The binder covers a patch of the Glu S.griseus protease inhibitor, a protein from flowering plants, made up of one face of a helix, a strand, and the loop that joins them. The binder is a nanobody of 125 residues. Structures and changes in binding alike come from prediction here, and none has been measured.

The target sequence is MTDVCSDTGKSSWPELVGISGEVAVQIIVRENPKVRSTIVKEGMMVTMDFRCDRVRVWVDKYGIVKDIPQIG

The starting design is QVQLQESGGGTVQPGGSLKLSCSAAPESFSSLYSFGWFRQAPGQEREFVAGIYRYSTIAYYADSVKGRFTISRDNAMNAVYLQMNSVKAEDTAVYYCAASDTYSRVDDPEQYDYWGQGTQVTVSS

Both chains are numbered sequentially, without an antibody numbering scheme. The target's helix presents E22, V25, Q26, V29 and R30, its loop P33, K34 and V35, and its strand R36, S37, T38 and I39. At the start, the binder's CDR2 faces the helix, with Y53, S56 and Y60 around Q26 and Y55 against E22. In CDR3, Y103 spans helix and strand, R105 rests on P33, and T102, Q111 and D113 gather at R36. Every replacement is made in the binder, and each candidate is built from the best design so far and compared with it.

For R105Y+E110Y+D113S, the predicted change in binding is a large decrease. Beforehand, R105 lies against the target's P33, E110 grazes R36, and D113 forms a salt bridge with R36. The candidate cannot be placed reliably, so its contacts are unknown. Removing two carboxylates near an arginine is a plausible cause, but the three replacements cannot be judged separately.

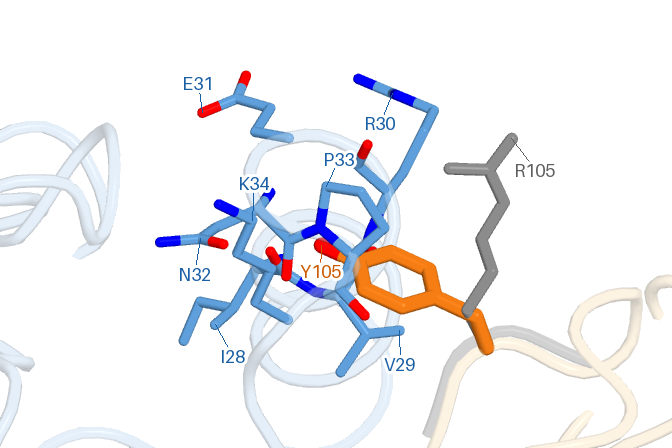
R105Y, overlaid on the earlier design's pose, is shown near the target's V29, R30 and P33, with the old side chain gray, the new one orange and target residues blue. In every panel, a dashed line is a polar contact in that particular model; the text goes by what most predictions agree on, which may be fewer bonds.

The likely effect of R105N is that binding gets neither stronger nor weaker. Asparagine rests on the target's P33 just as arginine does, which suggests that this contact needs neither a long side chain nor a positive charge. The starting design is retained.

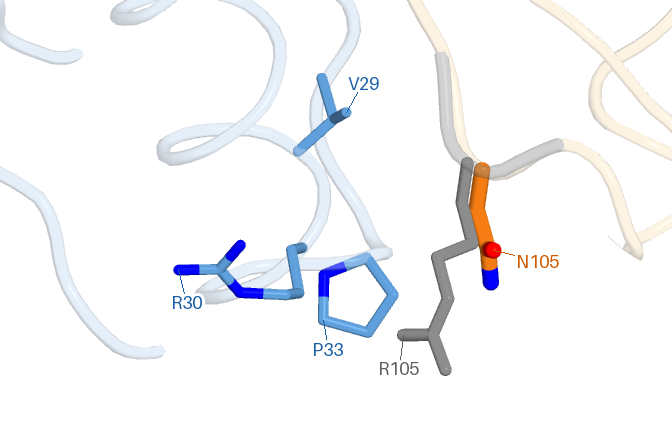
R105N is shown with the target's V29, R30 and P33.

The Y103Q+R105K+E110Q combination severely compromises predicted affinity, and no dependable model of the complex emerges. The binder's Y103 normally hydrogen bonds to E22, lies against V25 and S37, and pairs its backbone with that of S37. Since position 105 tolerates asparagine and E110 only brushes R36, the missing tyrosine is the leading suspect, though it is not tested alone here.

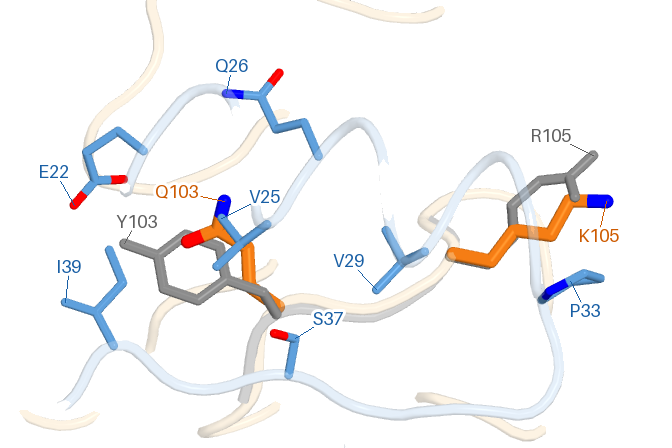
Y103Q and R105K, overlaid on the earlier pose, are shown near the target's E22, V25, P33 and S37.

When Y53H+S56Y+Y60T is put into the binder, predicted affinity falls steeply. All three original residues meet the target's Q26, Y53 by packing and the other two by hydrogen bonds. The candidate has no trustworthy pose, but changing so many partners of one glutamine could well undo CDR2's hold on the helix.

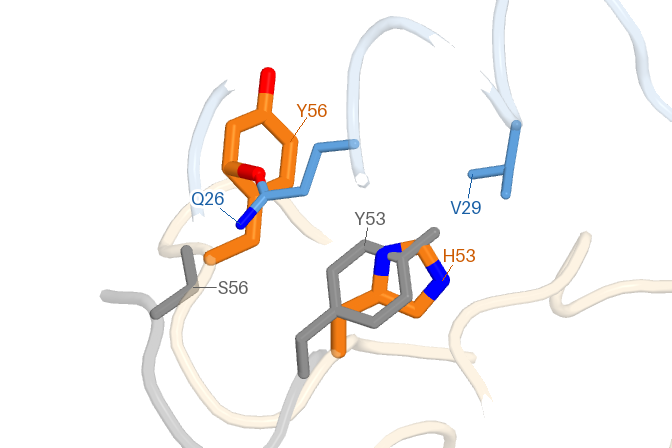
Y53H and S56Y are shown with the target's Q26 and V29.

Should S56Y be made alone, recognition of the target is expected to deteriorate sharply. The serine's hydrogen bond to Q26 gives way to an arrangement too uncertain to read. Tyrosine also has a hydroxyl, but holds it much farther from the backbone, so the site probably calls for a small side chain. This replacement could by itself account for the preceding result.

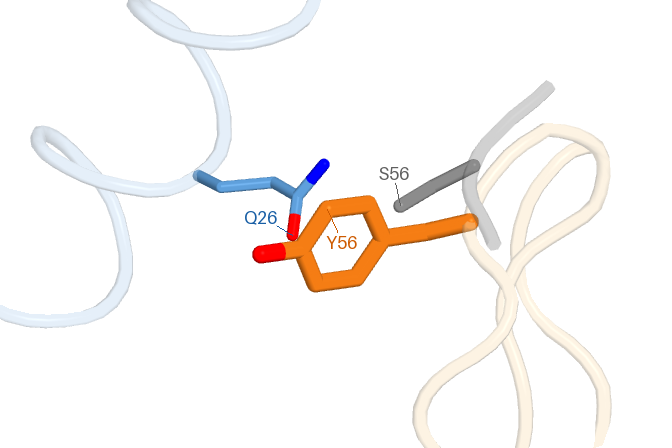
S56Y is shown with the target's Q26.

Carrying D108L, the binder forms a predicted interaction stronger than that of the best design so far. Aspartate and leucine both make only glancing contact with the target's P33, while the binder's R105 gains a contact with V29. A nonpolar side chain may be a better neighbour for the proline ring, although so light a touch explains little. D108L is carried forward.

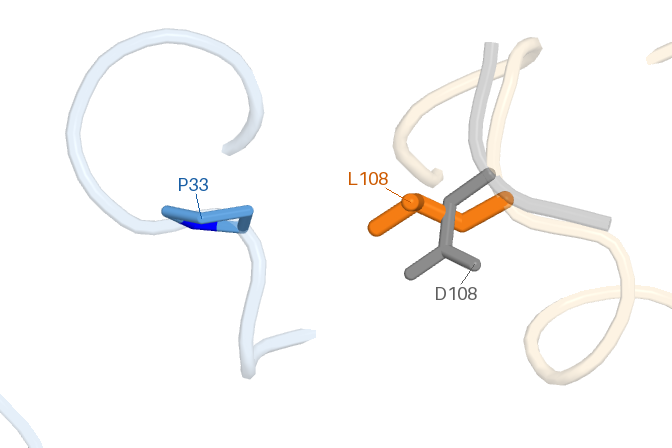
D108L is shown with the target's P33.

With S104V, the computed change in binding is an increase. Serine skims the target's V29, V35 and R36, whereas valine settles against R36, plausibly using its methyl groups to cover the arginine's hydrocarbon stem. Nearby, Y103 reaches I39 and Y60 regains a hydrogen bond to Q26, while T102 loses its packing with R36 and R105 its contact with V29. S104V joins D108L in the best design so far.

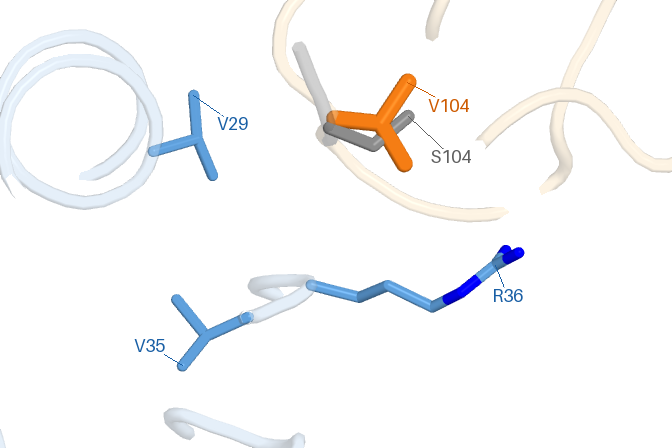
S104V is shown with the target's V29, V35 and R36.

Y55N+Y60N+Y103I is likely to make binding much weaker. It removes three binder tyrosines: one against E22, one bonded to Q26, and one spanning helix and strand. No reliable pose remains. The smaller side chains presumably cannot cover the same surface, but the cost of each is unknown.

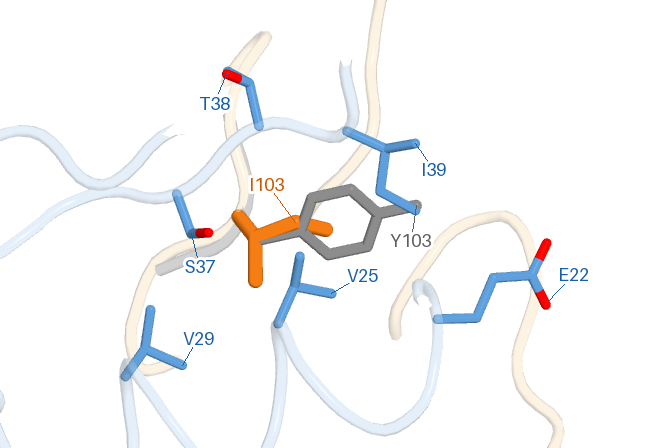
Y103I is shown with the target's E22, V25, S37 and I39.

The I58T replacement leaves predicted affinity about where it was. Threonine, like isoleucine, sits at the fringe of the target's Q26, and its hydroxyl finds no steady bond there. The replacement is not adopted at this step.

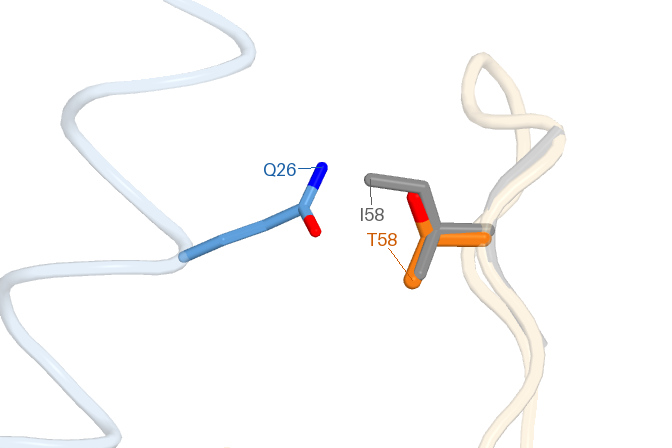
I58T is shown with the target's Q26.

With Y103K in the binder, predicted affinity drops a long way. Lysine could in principle pair with the target's E22, yet the candidate finds no convincing position. A flexible charged chain is probably a poor substitute for a ring that covers V25, S37 and I39 while presenting a hydroxyl to E22.

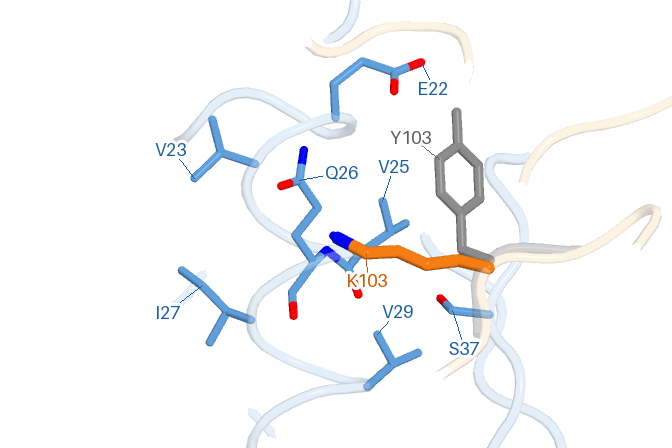
Y103K, overlaid on the earlier pose, is shown near the target's E22, V25, Q26 and S37.

If Y103N is made, recognition is predicted to suffer greatly, again without an interpretable pose. Asparagine is neutral and can form hydrogen bonds, so an unwelcome charge cannot be the whole story at this position. Both single replacements point to a need for the tyrosine's reach and broad, flat surface.

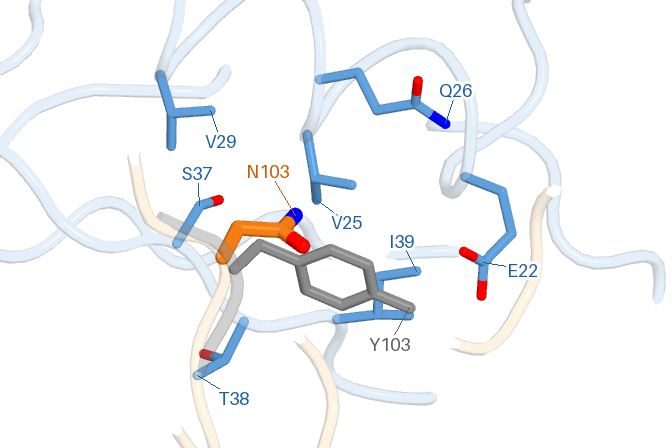
Y103N, overlaid on the earlier pose, is shown near the target's E22, V25, S37 and I39.

Bearing S100T+Y103N+Q111L, the binder forms a modelled interaction far weaker than that of the best design so far. Besides the tyrosine, it alters S100, which hydrogen bonds to the target's R36, and Q111, which bonds to the backbone of P33 and, through its own backbone, to R36. The new contacts cannot be established. Because Y103N is so costly alone, little can be learned about its companions.

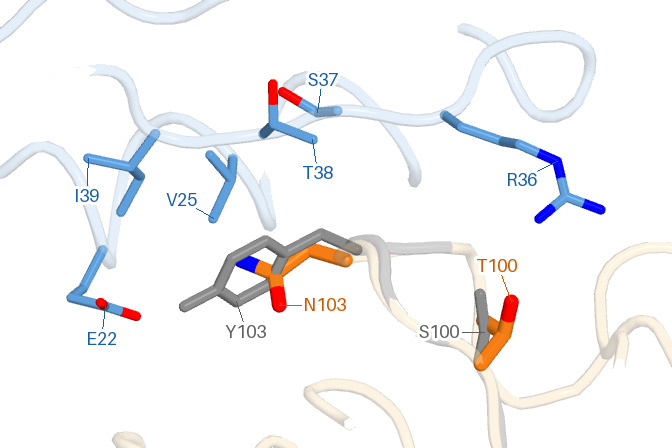
Y103N and S100T, overlaid on the earlier pose, are shown near the target's E22, V25, R36 and S37.

The predicted result of Y55G+T102S+Y103S is a large decrease in binding. G55 loses the contact with E22, and S102 only skirts the strand where threonine bonded to R36 and lay against T38. S103 keeps the backbone pairing with S37, touches V25 and bonds to its backbone, but gives up E22 and I39. The binder's Y33 also comes against V25, while S56 lets go of Q26. Backbone pairing apparently cannot make up for so many lost side-chain contacts.

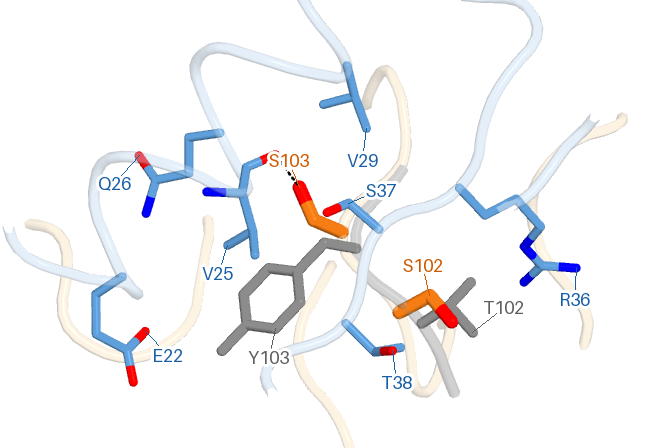
Y103S and T102S are shown with the target's E22, V25, R36, S37 and T38.

The expected effect of V104L is that binding gets weaker. Leucine loses valine's contact with the target's R36 and merely grazes V29. With serine also ranking below valine, the position seems to favor a compact nonpolar group branched close to the backbone. Valine stays.

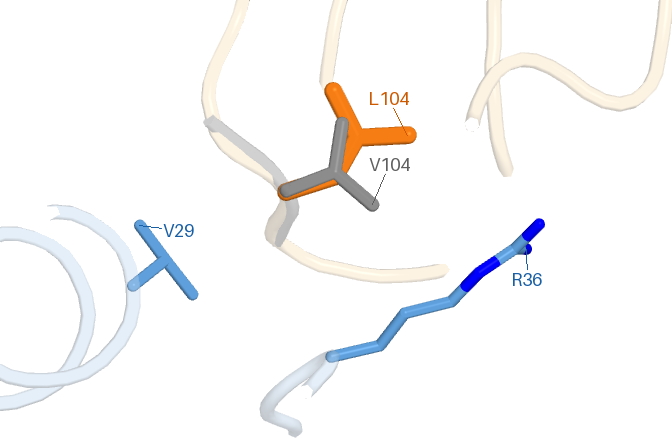
V104L is shown with the target's V29 and R36.

The Q111K replacement boosts predicted affinity. Glutamine hydrogen bonds to the backbone of the target's P33, whereas lysine bonds to the backbone of K34 and lies along that residue. The backbone bond to R36 survives, and the binder's T102 again packs against R36. Lysine does bring a positive charge close to that arginine, but the closer fit to the loop appears to outweigh the repulsion. Q111K is carried forward.

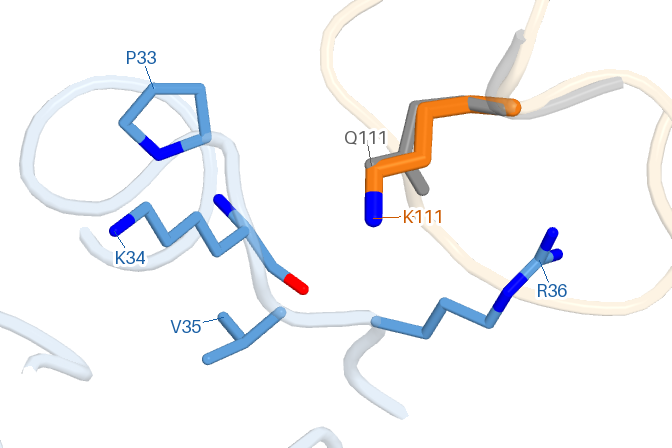
Q111K is shown with the target's P33, K34, V35 and R36.

When Y53F+Y55H+T102S is introduced, computed affinity falls sharply. F53 still meets the target's Q26 and H55 still meets E22. S102 stays against R36 but loses the hydrogen bond to it and the contact with T38, and the close approach of K111's charge to R36 disappears. The losses at position 102 are the most visible damage, though the altered rings may contribute.

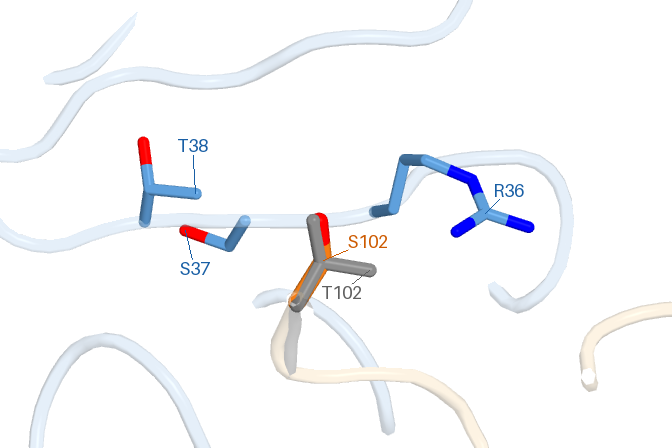
T102S is shown with the target's R36, S37 and T38.

Should T102R be made, recognition is predicted to worsen greatly. Threonine fits against the target's R36 and T38, while the arginine candidate cannot be placed with confidence. Bulk and positive charge beside R36 are both plausible liabilities. Along with the serine candidates, this suggests a site suited to threonine's pairing of hydroxyl and methyl.

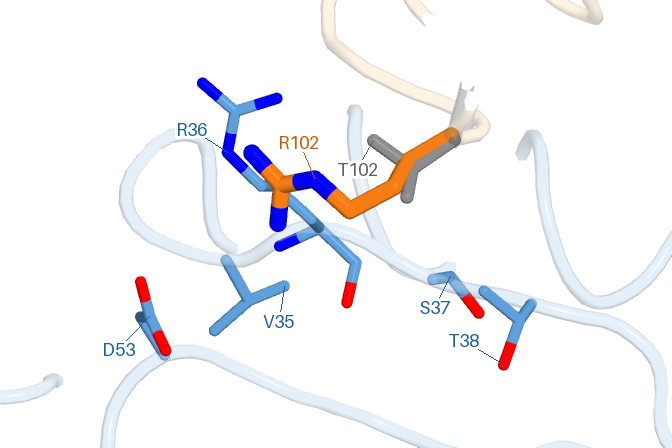
T102R, overlaid on the earlier pose, is shown near the target's R36, S37, T38 and D53.

With L108N, the binder's predicted interaction is much weaker than that of the best design so far. Leucine by now rests against the target's P33, and asparagine hardly reaches it. Both polar residues seen here, aspartate and asparagine, rank below leucine, so nonpolar surface probably matters more than absence of charge. One small contact does not fully explain so large a loss.

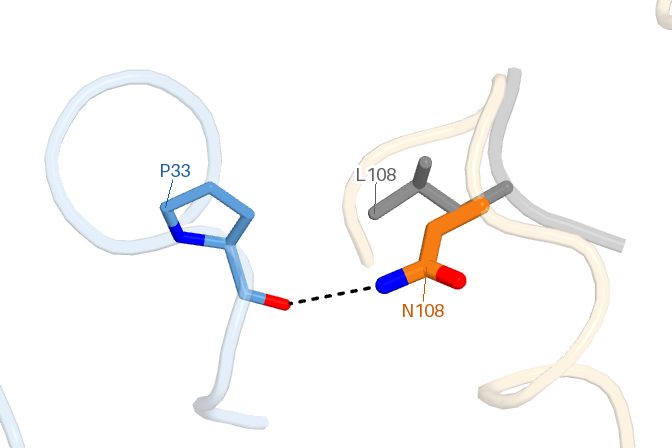
L108N is shown with the target's P33.

For T57G+I58T+D107E, the predicted change in binding is an increase. Position 57 has no lasting contact before or after, but T58 now hydrogen bonds to the target's Q26 and packs against it. E107, one methylene longer than aspartate, forms a new salt bridge with R30. Against these gains, the binder's R105 comes near the like charge of R30, and Y55 leaves E22. I58T alone was neutral earlier, so glycine may help the loop adjust, or the salt bridge may supply the benefit. All three replacements are kept, with no separate credit possible.

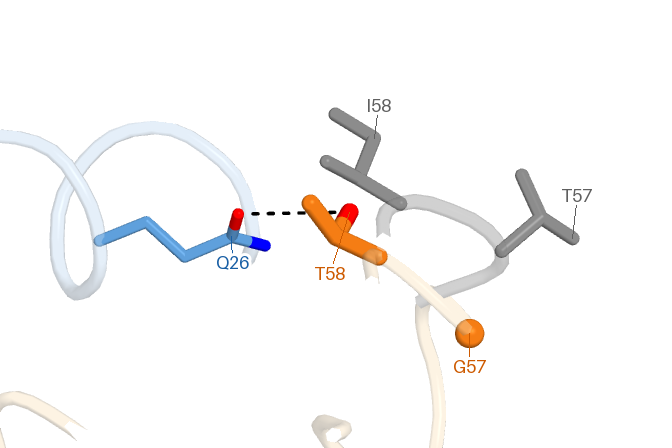
I58T and T57G are shown with the target's Q26.

This candidate is the best overall, differing from the start by T57G+I58T+S104V+D107E+D108L+Q111K. It is predicted to bind far better than the starting design, and its interface is modelled with confidence.

Its sequence is QVQLQESGGGTVQPGGSLKLSCSAAPESFSSLYSFGWFRQAPGQEREFVAGIYRYSGTAYYADSVKGRFTISRDNAMNAVYLQMNSVKAEDTAVYYCAASDTYVRVELPEKYDYWGQGTQVTVSS

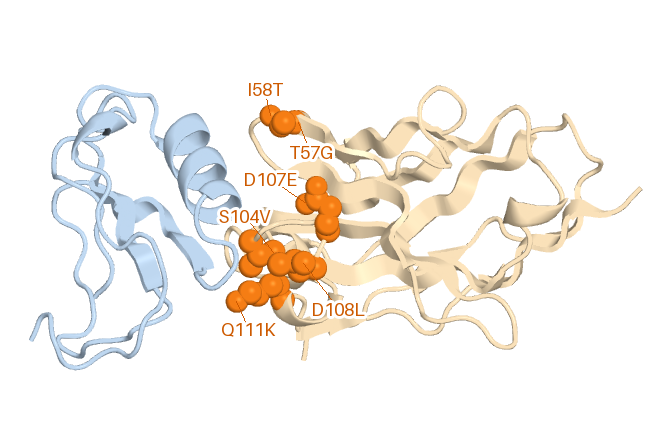
The whole final complex is shown with the target pale blue, the binder pale orange, and the side chains that differ from the start as orange spheres.

The predictions favor a binder that holds this target's helix and strand together. At the centre they favor tyrosine at binder position 103, covering V25, S37 and I39, bonding to E22 and pairing backbones with S37. The target's R36 is best surrounded by small hydroxyl residues at 100 and 102, a compact valine at 104 and a carboxylate at 113, though 100 and 113 were changed only in combinations. Around the target's Q26, the preferred design has a ring at 53 and small hydrogen-bonding side chains at 56 and 58.

Toward the edges, the predictions favor lysine at 111 along the target's K34 and leucine at 108, even though that leucine is not among the firm contacts of the final model. The target's R30 is met by the ring of Y60 and by glutamate at 107, whose individual worth is untested. Position 105 accepts asparagine as readily as arginine. The changes to avoid are trading Y103 for a smaller or flexible residue, adding bulk at 56, 102 or 104, and placing a short polar side chain at 108.